# A minibinder against a tetratricopeptide repeat protein

The target was a tetratricopeptide repeat protein from an Acidimicrobiia bacterium, possibly a single domain of it. Its site was largely helical and mixed aromatic side chains with charged ones.

Target sequence: MSRPDDLIDEEEAHHHFAAAAFNAVWDLLDVGERSAEDDDLLIDTAFASRWHWRHRADAEPRNFAISAWQLARVHAVTGRNERALEFGRESLDICEREDLSPFYVAYAHEAIARAAHGIGDEDLMAEHLRLGREAAADVEDAEHRQPLEDDLATIG

Starting binder, 64 residues: MKAIEELTPEEVIAELREAIREFPKAKLAKEALREIEAYEADPKPSSEAGSRLIKLLYRMAGSR

Backbone model:
């Protein structure tokens, strides 16, 4: 006999797991040596986060720009640089289409530049490092600008 | 939430505390709590300390 309360509230589950999966990606990235199975789990988890975000009623465009940025990072660190480039471009497309602030624009360029570095495309990397730094320069407050510049400086 | 670069330090900390409350055992949540405590204990926190909080918020923003 089933209990009346063993059904899942789907909206609450999407709300929870969009965030839970996003955070779990960072925990998984902290593992020192990753096997191929660890890399697969990392990628699956980042996509799970995005899938749950697509079902949240409170999702906003910045959530999808950030999700695409995370997917780009996950693919870059697992050696899938062409896919990383696709997700970095998706993050940038969202930023441009939705007129997101320069802070998010800079991180989209960071994702593209990191992917380009992994591909070995020096011209593409340099272009997006420049564009990322230009967007960061539009962030007036130095404390907000510094993380962008620090992250961009890790590329290359 | 408004754009991250529009947040005051108090608003950054408030957003981080909300994320920490939701996922207190996540590695980023533990790191964020340590950084907040150091920031609030310092009568004159450095620009670098403020920037570390903002970086953590961007990393955690997808969790909210």
């Amino acid at each position: 006999m089933s209990r009346p309360d063993d059904l899942i509230d789907e909206e609450e589950a999407h709300h929870h797991f969009a965030a839970a999966a996003f955070n779990a990606v960072w925990d998984l990235l902290d593992v020192g040596e990753r096997s191929a199975e660890d890399d697969d789990l990392l990628i699956d988890t980042a996509f799970a986060s995005r899938w749950h975000w697509r079902h949240r009623a409170d999702a906003e465009p910045r959530n999808f720009a950030i999700s695409a940025w995370q997917l780009a990072r996950v693919h870059a660190v697992t050696g899938r640089n062409e896919r990383a480039l696709e997700f970095g471009r998706e993050s940038l497309d969202i930023c441009e289409r939705e007129d997101l602030s320069p802070f998010y624009v800079a991180y989209a360029h960071e994702a593209i530049a990191r992917a380009a570095h992994g591909i070995g495309d020096e011209d593409l990397m340099a272009e997006h490092l420049r564009l990322g730094r230009e967007a960061a320069a539009d962030v007036e407050d130095a404390e907000h600008r510094q993380p962008l510049e620090d992250d961009l400086a890790t590329i290359g | 939430m408004k754009a991250i670069e529009e947040l005051t330090p108090e608003e950054v900390i408030a957003e981080l505390r909300e994320a920490i409350r939701e996922f207190p055992k996540a590695k980023l949540a533990k790191e964020a709590l340590r950084e907040i405590e150091a920031y609030e204990a310092d009568p004159k926190p450095s620009s670098e300390a403020g920037s570390r909080l903002i970086k953590l918020l961007y990393r955690m923003a997808g969790s909210r």

All structures here were predicted, and the effect of each mutation was judged from a computed rating of the interface rather than by experiment. Each variant was made from and compared with the template, the best design up to that point.

At the start, the binder's N-terminal loop lay against target S101, F103 and H144. Its middle segment met target H16, A19, A20, W26 and D27, while its third helix ran from target E143 and P147 toward W69 and W26.

## The third helix near target D151

The binder mutation K55M was predicted to destabilize the complex. The lysine had packed against target P147 and formed a salt bridge with D151, whereas the variant could not be placed reliably on the target. A long, nonpolar side chain may have been a poor neighbor for the aspartate, although no new contacts were available to confirm this.

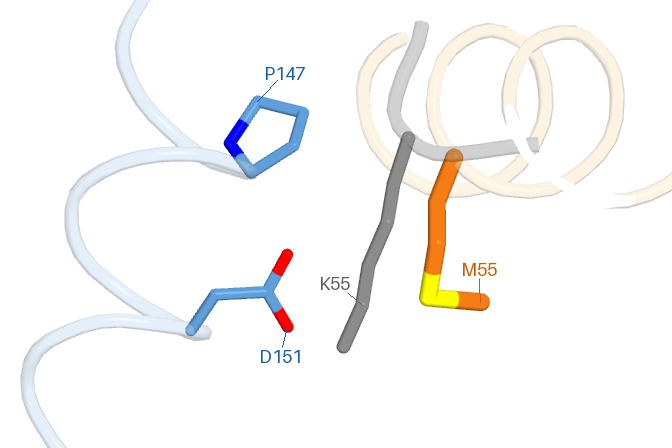
K55M near target P147 and D151, with the old side chain in gray, the new one in orange and target residues in blue. The close-ups each come from a single predicted structure, whose polar contacts are dashed; some don't hold up in repeat predictions, and the text doesn't count them.

S47A with R59H also came out behind in the prediction. Binder S47 had only grazed target E143, but R59 had rested on W26, hydrogen-bonded to it through the backbone and paired with D151, despite the like charge of target R73 nearby. The variant's placement was uncertain. Histidine, shorter and usually neutral, may have failed to span these partners, but its effect was not separated from that of S47A.

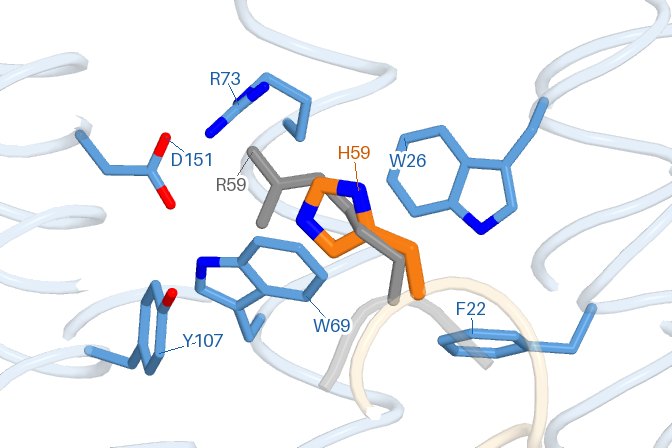
R59H among target F22, W26, W69, R73, Y107 and D151.

## The N-terminal loop and the aromatic patch

E5D ranked higher and became the template. Like the glutamate, the binder's aspartate hydrogen-bonded to target S101 and packed against F103 and H144, and a distant hydrogen bond appeared between binder S63 and target N23. The shorter side chain may have held the same contacts with less flexibility, though the local contacts alone did not explain the gain.

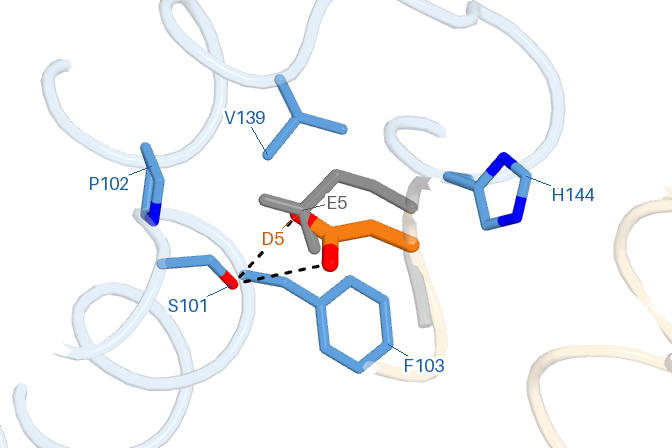
E5D beside target S101, P102, F103, V139 and H144.

Y58F left the ranking about level and was not adopted. Binder Y58 had sat in a largely aromatic patch formed by target I66, W69, F103, Y104 and Y107, and phenylalanine kept all of these neighbors except Y104. The hydroxyl therefore seemed dispensable as long as the ring remained.

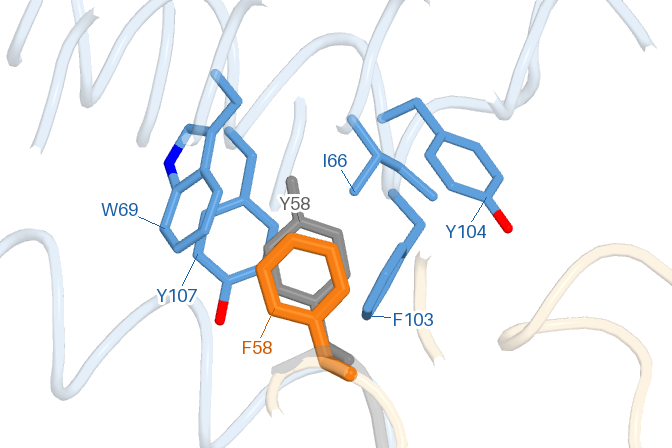
Y58F against target I66, W69, F103, Y104 and Y107.

The pair F23S and Y58V was far inferior by the score. Binder F23 had covered target H16, A19 and A20, and Y58 had occupied the aromatic patch; with both rings gone, no dependable binding arrangement emerged. Small side chains probably could not bury these surfaces, but the loss could not be apportioned between the two positions.

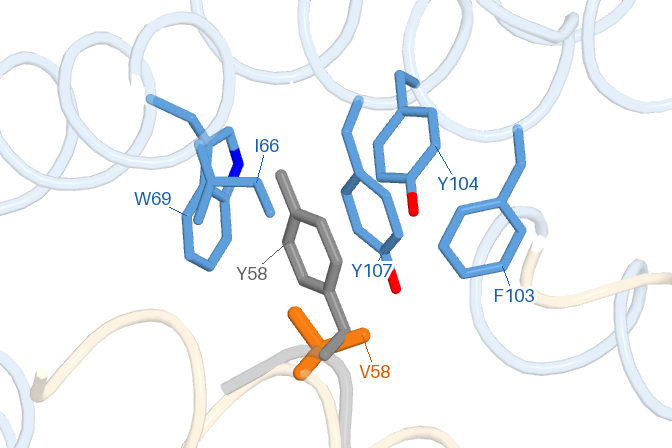
Y58V, with the variant laid onto the earlier design's pose, near target I66, W69, F103, Y104 and Y107.

## Backbone contact with target H144 and packing on A19 and A20

L7S ranked lower than the template. Binder residue 7 made a backbone hydrogen bond to target H144 both before and after, so the contacts did not account for the decline. One possibility is that a nonpolar side chain helped to position the loop within the binder.

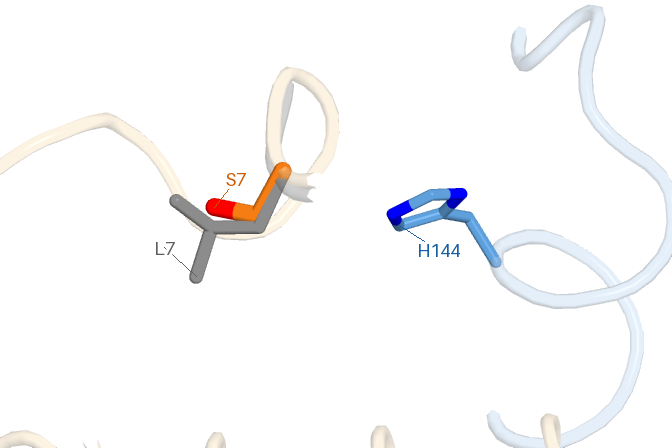
L7S near target H144.

Combining L7S with F23V was predicted to destabilize the complex severely. Neither the backbone bond to target H144 nor the packing on H16, A19 and A20 could be assessed, because the model no longer settled on a trustworthy pose. Since L7S alone had cost less, F23V probably added to the damage. Valine is hydrophobic, but it offers much less surface than a phenyl ring.

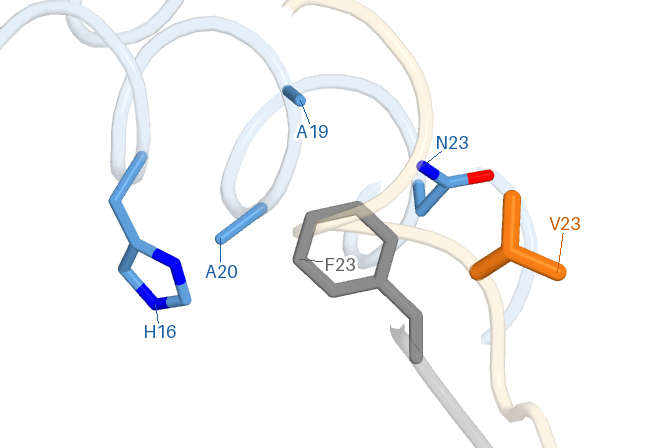
F23V, with the variant laid onto the earlier design's pose, beside target H16, A19, A20 and N23.

## The target surface from E143 to P147

I54V with K55S came out ahead, and both mutations were carried forward. Binder V54 still packed against target F103, H144 and P147 but no longer reached E143, while S55 kept the contact with P147 and gave up the salt bridge to D151. Elsewhere, a backbone hydrogen bond to target H144 passed from binder I4 to D5, and binder S47 lost its packing on E143.

The salt bridge at position 55 was thus not essential in this setting. Given that methionine had fared poorly there, a small polar residue may have suited the position better than a long nonpolar one, though neither mutation in this pair was tested alone.

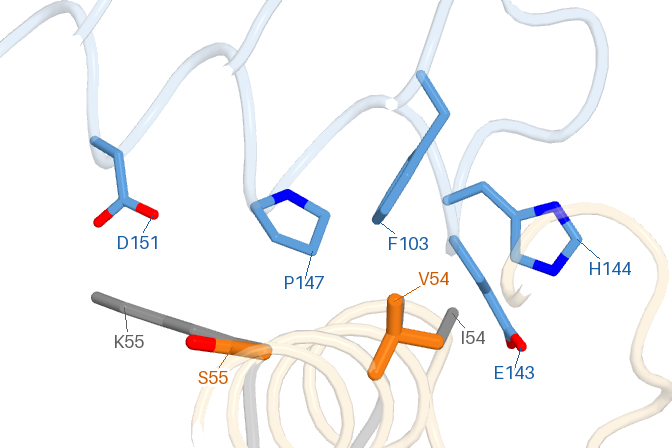
I54V and K55S facing target F103, E143, H144, P147 and D151.

L7M together with G50M was predicted to stabilize the complex and gave the next template. Binder residue 7 kept its backbone bond to target H144, and M50 packed against E143, which the glycine had scarcely reached. Binder S47 also regained its packing on E143, and binder K27 gained packing on target D27. Methionine can cover the aliphatic part of a glutamate and favors a helix more than glycine does. This made G50M a plausible source of the gain, but L7M may have shared in it.

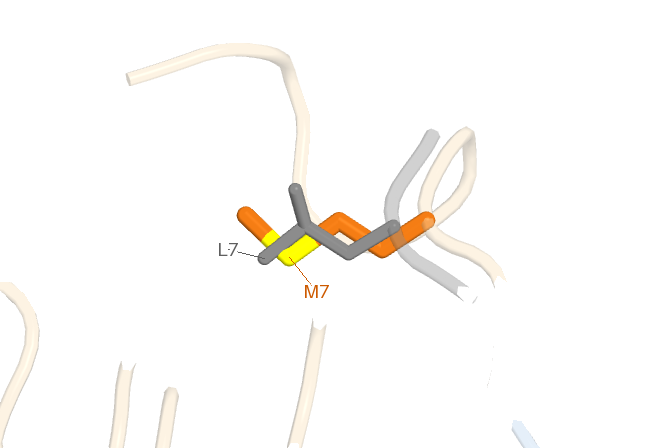
L7M, with no target residue close enough to be drawn.

## The target face from H16 to W26 and its neighbors

F23M was inferior by the score. The binder's methionine touched the same target residues as the phenylalanine, H16, A19 and A20, so any difference presumably lay in the quality of the packing. A flat, rigid ring may cover a shallow alanine surface better than a flexible chain, a reading consistent with the variants carrying serine or valine here.

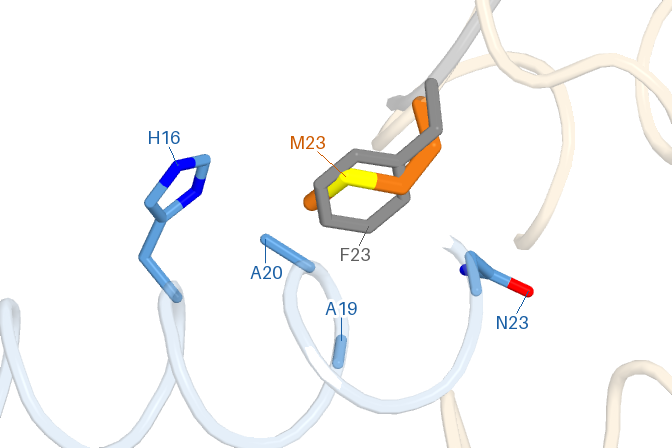
F23M against target H16, A19, A20 and N23.

With E22N and R59G, the design fell far behind in the prediction. Binder residue 22 had no persistent target contact in either form. G59 retained the backbone hydrogen bond to target W26 but lost both the packing on it and the salt bridge with D151, and binder K27 no longer packed on target D27. Removal of the arginine side chain was the likelier cause, although E22N could have affected the binder's own fold.

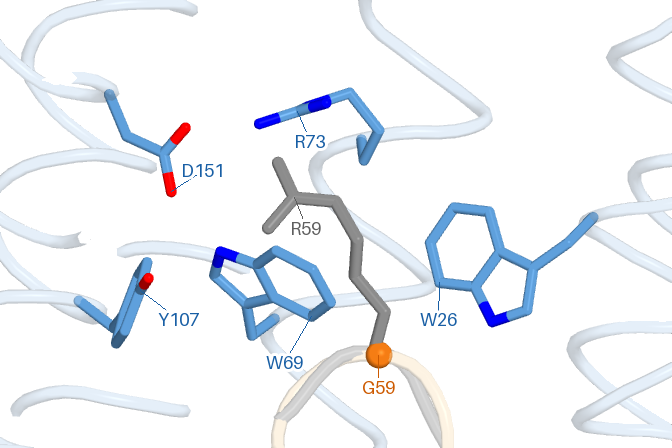
R59G near target W26, W69, R73, Y107 and D151.

R59Y ranked about the same as the template, which kept its arginine. The binder's tyrosine preserved the backbone bond to target W26, packed against W26, W69 and D151, and hydrogen-bonded to R73 and D151. The salt bridge and the like-charge encounter with R73 both disappeared, as did the packing of binder K27 on target D27. Position 59 apparently needed a large side chain with a far-reaching polar tip more than it needed a positive charge.

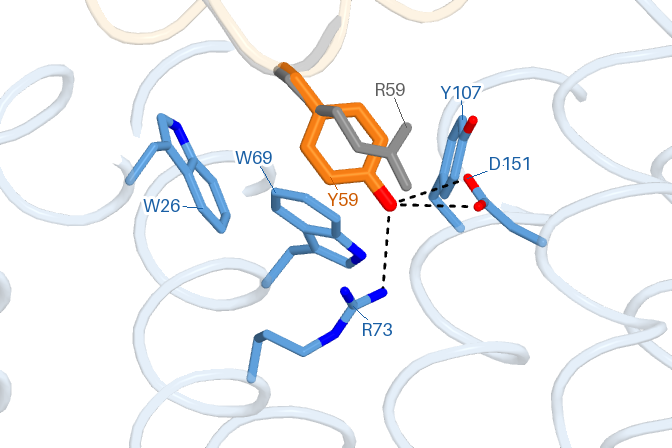
R59Y among target W26, W69, R73, Y107 and D151.

M7F with A26E ranked far lower. Binder F7 maintained the backbone bond to target H144. Where A26 had only brushed target N23 and D27, E26 packed on N23 and hydrogen-bonded to it, but the hydrogen bond from binder S63 to N23 was lost, along with the backbone bond from D5 to H144. The glutamate may have competed for N23 or brought a negative charge too near target D27, and the phenylalanine may have disturbed the N-terminal loop. The two effects could not be told apart.

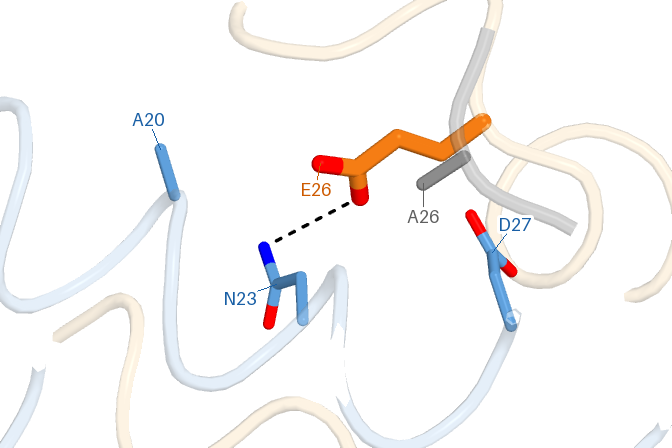
A26E beside target A20, N23 and D27.

L28I was predicted to destabilize the complex. Both side chains packed on target W26, and binder S63 gained a contact with target A19. However, binder R59 lost its packing on W26 and its salt bridge with D151, and was no longer close to R73. Branching nearer the backbone may have altered the fit around the tryptophan enough to displace the arginine.

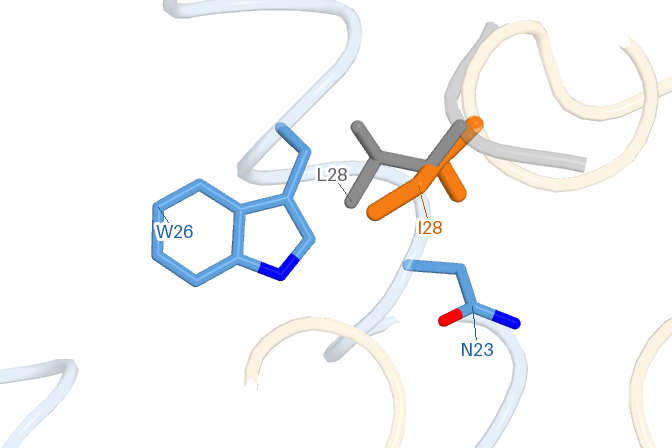
L28I next to target N23 and W26.

## Around target F103 and H144

The double mutation D5H and E6H was far inferior by the score. Binder H5 still hydrogen-bonded to target S101 and packed on F103 and H144, but it lacked the backbone bond to H144, and residue 6 lost its faint contact with that histidine. Binder I4 lost its packing on target F103 and its backbone bond to Y104, while binder K27 lost a salt bridge with target D30. Exchanging two acids for rings seemed to unseat the loop, though neither mutation could be blamed individually.

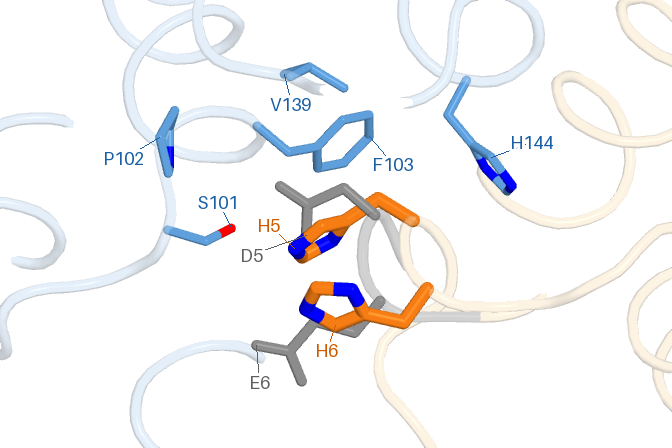
D5H and E6H near target S101, P102, F103, V139 and H144.

E22G with V54I made no appreciable difference to the ranking, and the template stood. Binder residue 22 remained without a lasting target contact, while I54 added E143 to the valine's target partners, F103, H144 and P147. Binder F23 and A26 gained packing on target N23, but D5 lost its backbone bond to H144. Either branched side chain appeared acceptable at position 54, hinting that K55S had mattered more in the earlier pair.

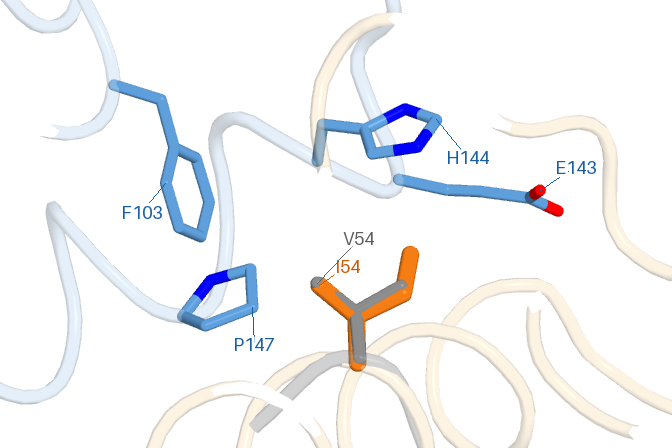
V54I facing target F103, E143, H144 and P147.

## The assembled interface

The best design carried E5D, L7M, G50M, I54V and K55S. It ranked far above the starting binder, and its interface was predicted with confidence.

Final binder: MKAIDEMTPEEVIAELREAIREFPKAKLAKEALREIEAYEADPKPSSEAMSRLVSLLYRMAGSR

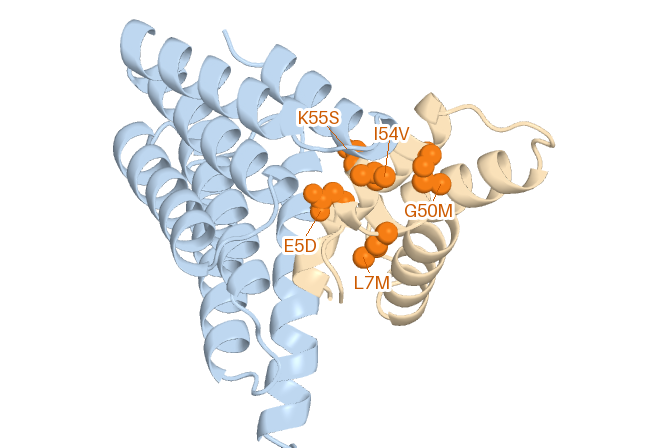
The whole final complex, with the target in pale blue, the binder in pale orange and side chains that differ from the start as orange spheres.

The predictions favored an interface carried by large side chains at binder positions 23, 58 and 59. These were phenylalanine over target H16, A19 and A20, tyrosine or phenylalanine in the patch around target W69 and F103, and arginine or tyrosine reaching from target W26 to D151. Leucine at binder position 28 was preferred to isoleucine against the same tryptophan.

Along the target surface from E143 to P147, the favored binder combination was methionine at 50, valine or isoleucine at 54 and serine at 55, although these were tested only in pairs. The N-terminal loop did best with aspartate at 5, leucine or methionine at 7, and its backbone hydrogen-bonded to target H144.

The predictions argued against shrinking binder residues 23, 58 or 59, and against methionine at 23 or 55 and serine at 7. Histidines at 5 and 6 together, and phenylalanine at 7 combined with glutamate at 26, were also disfavored.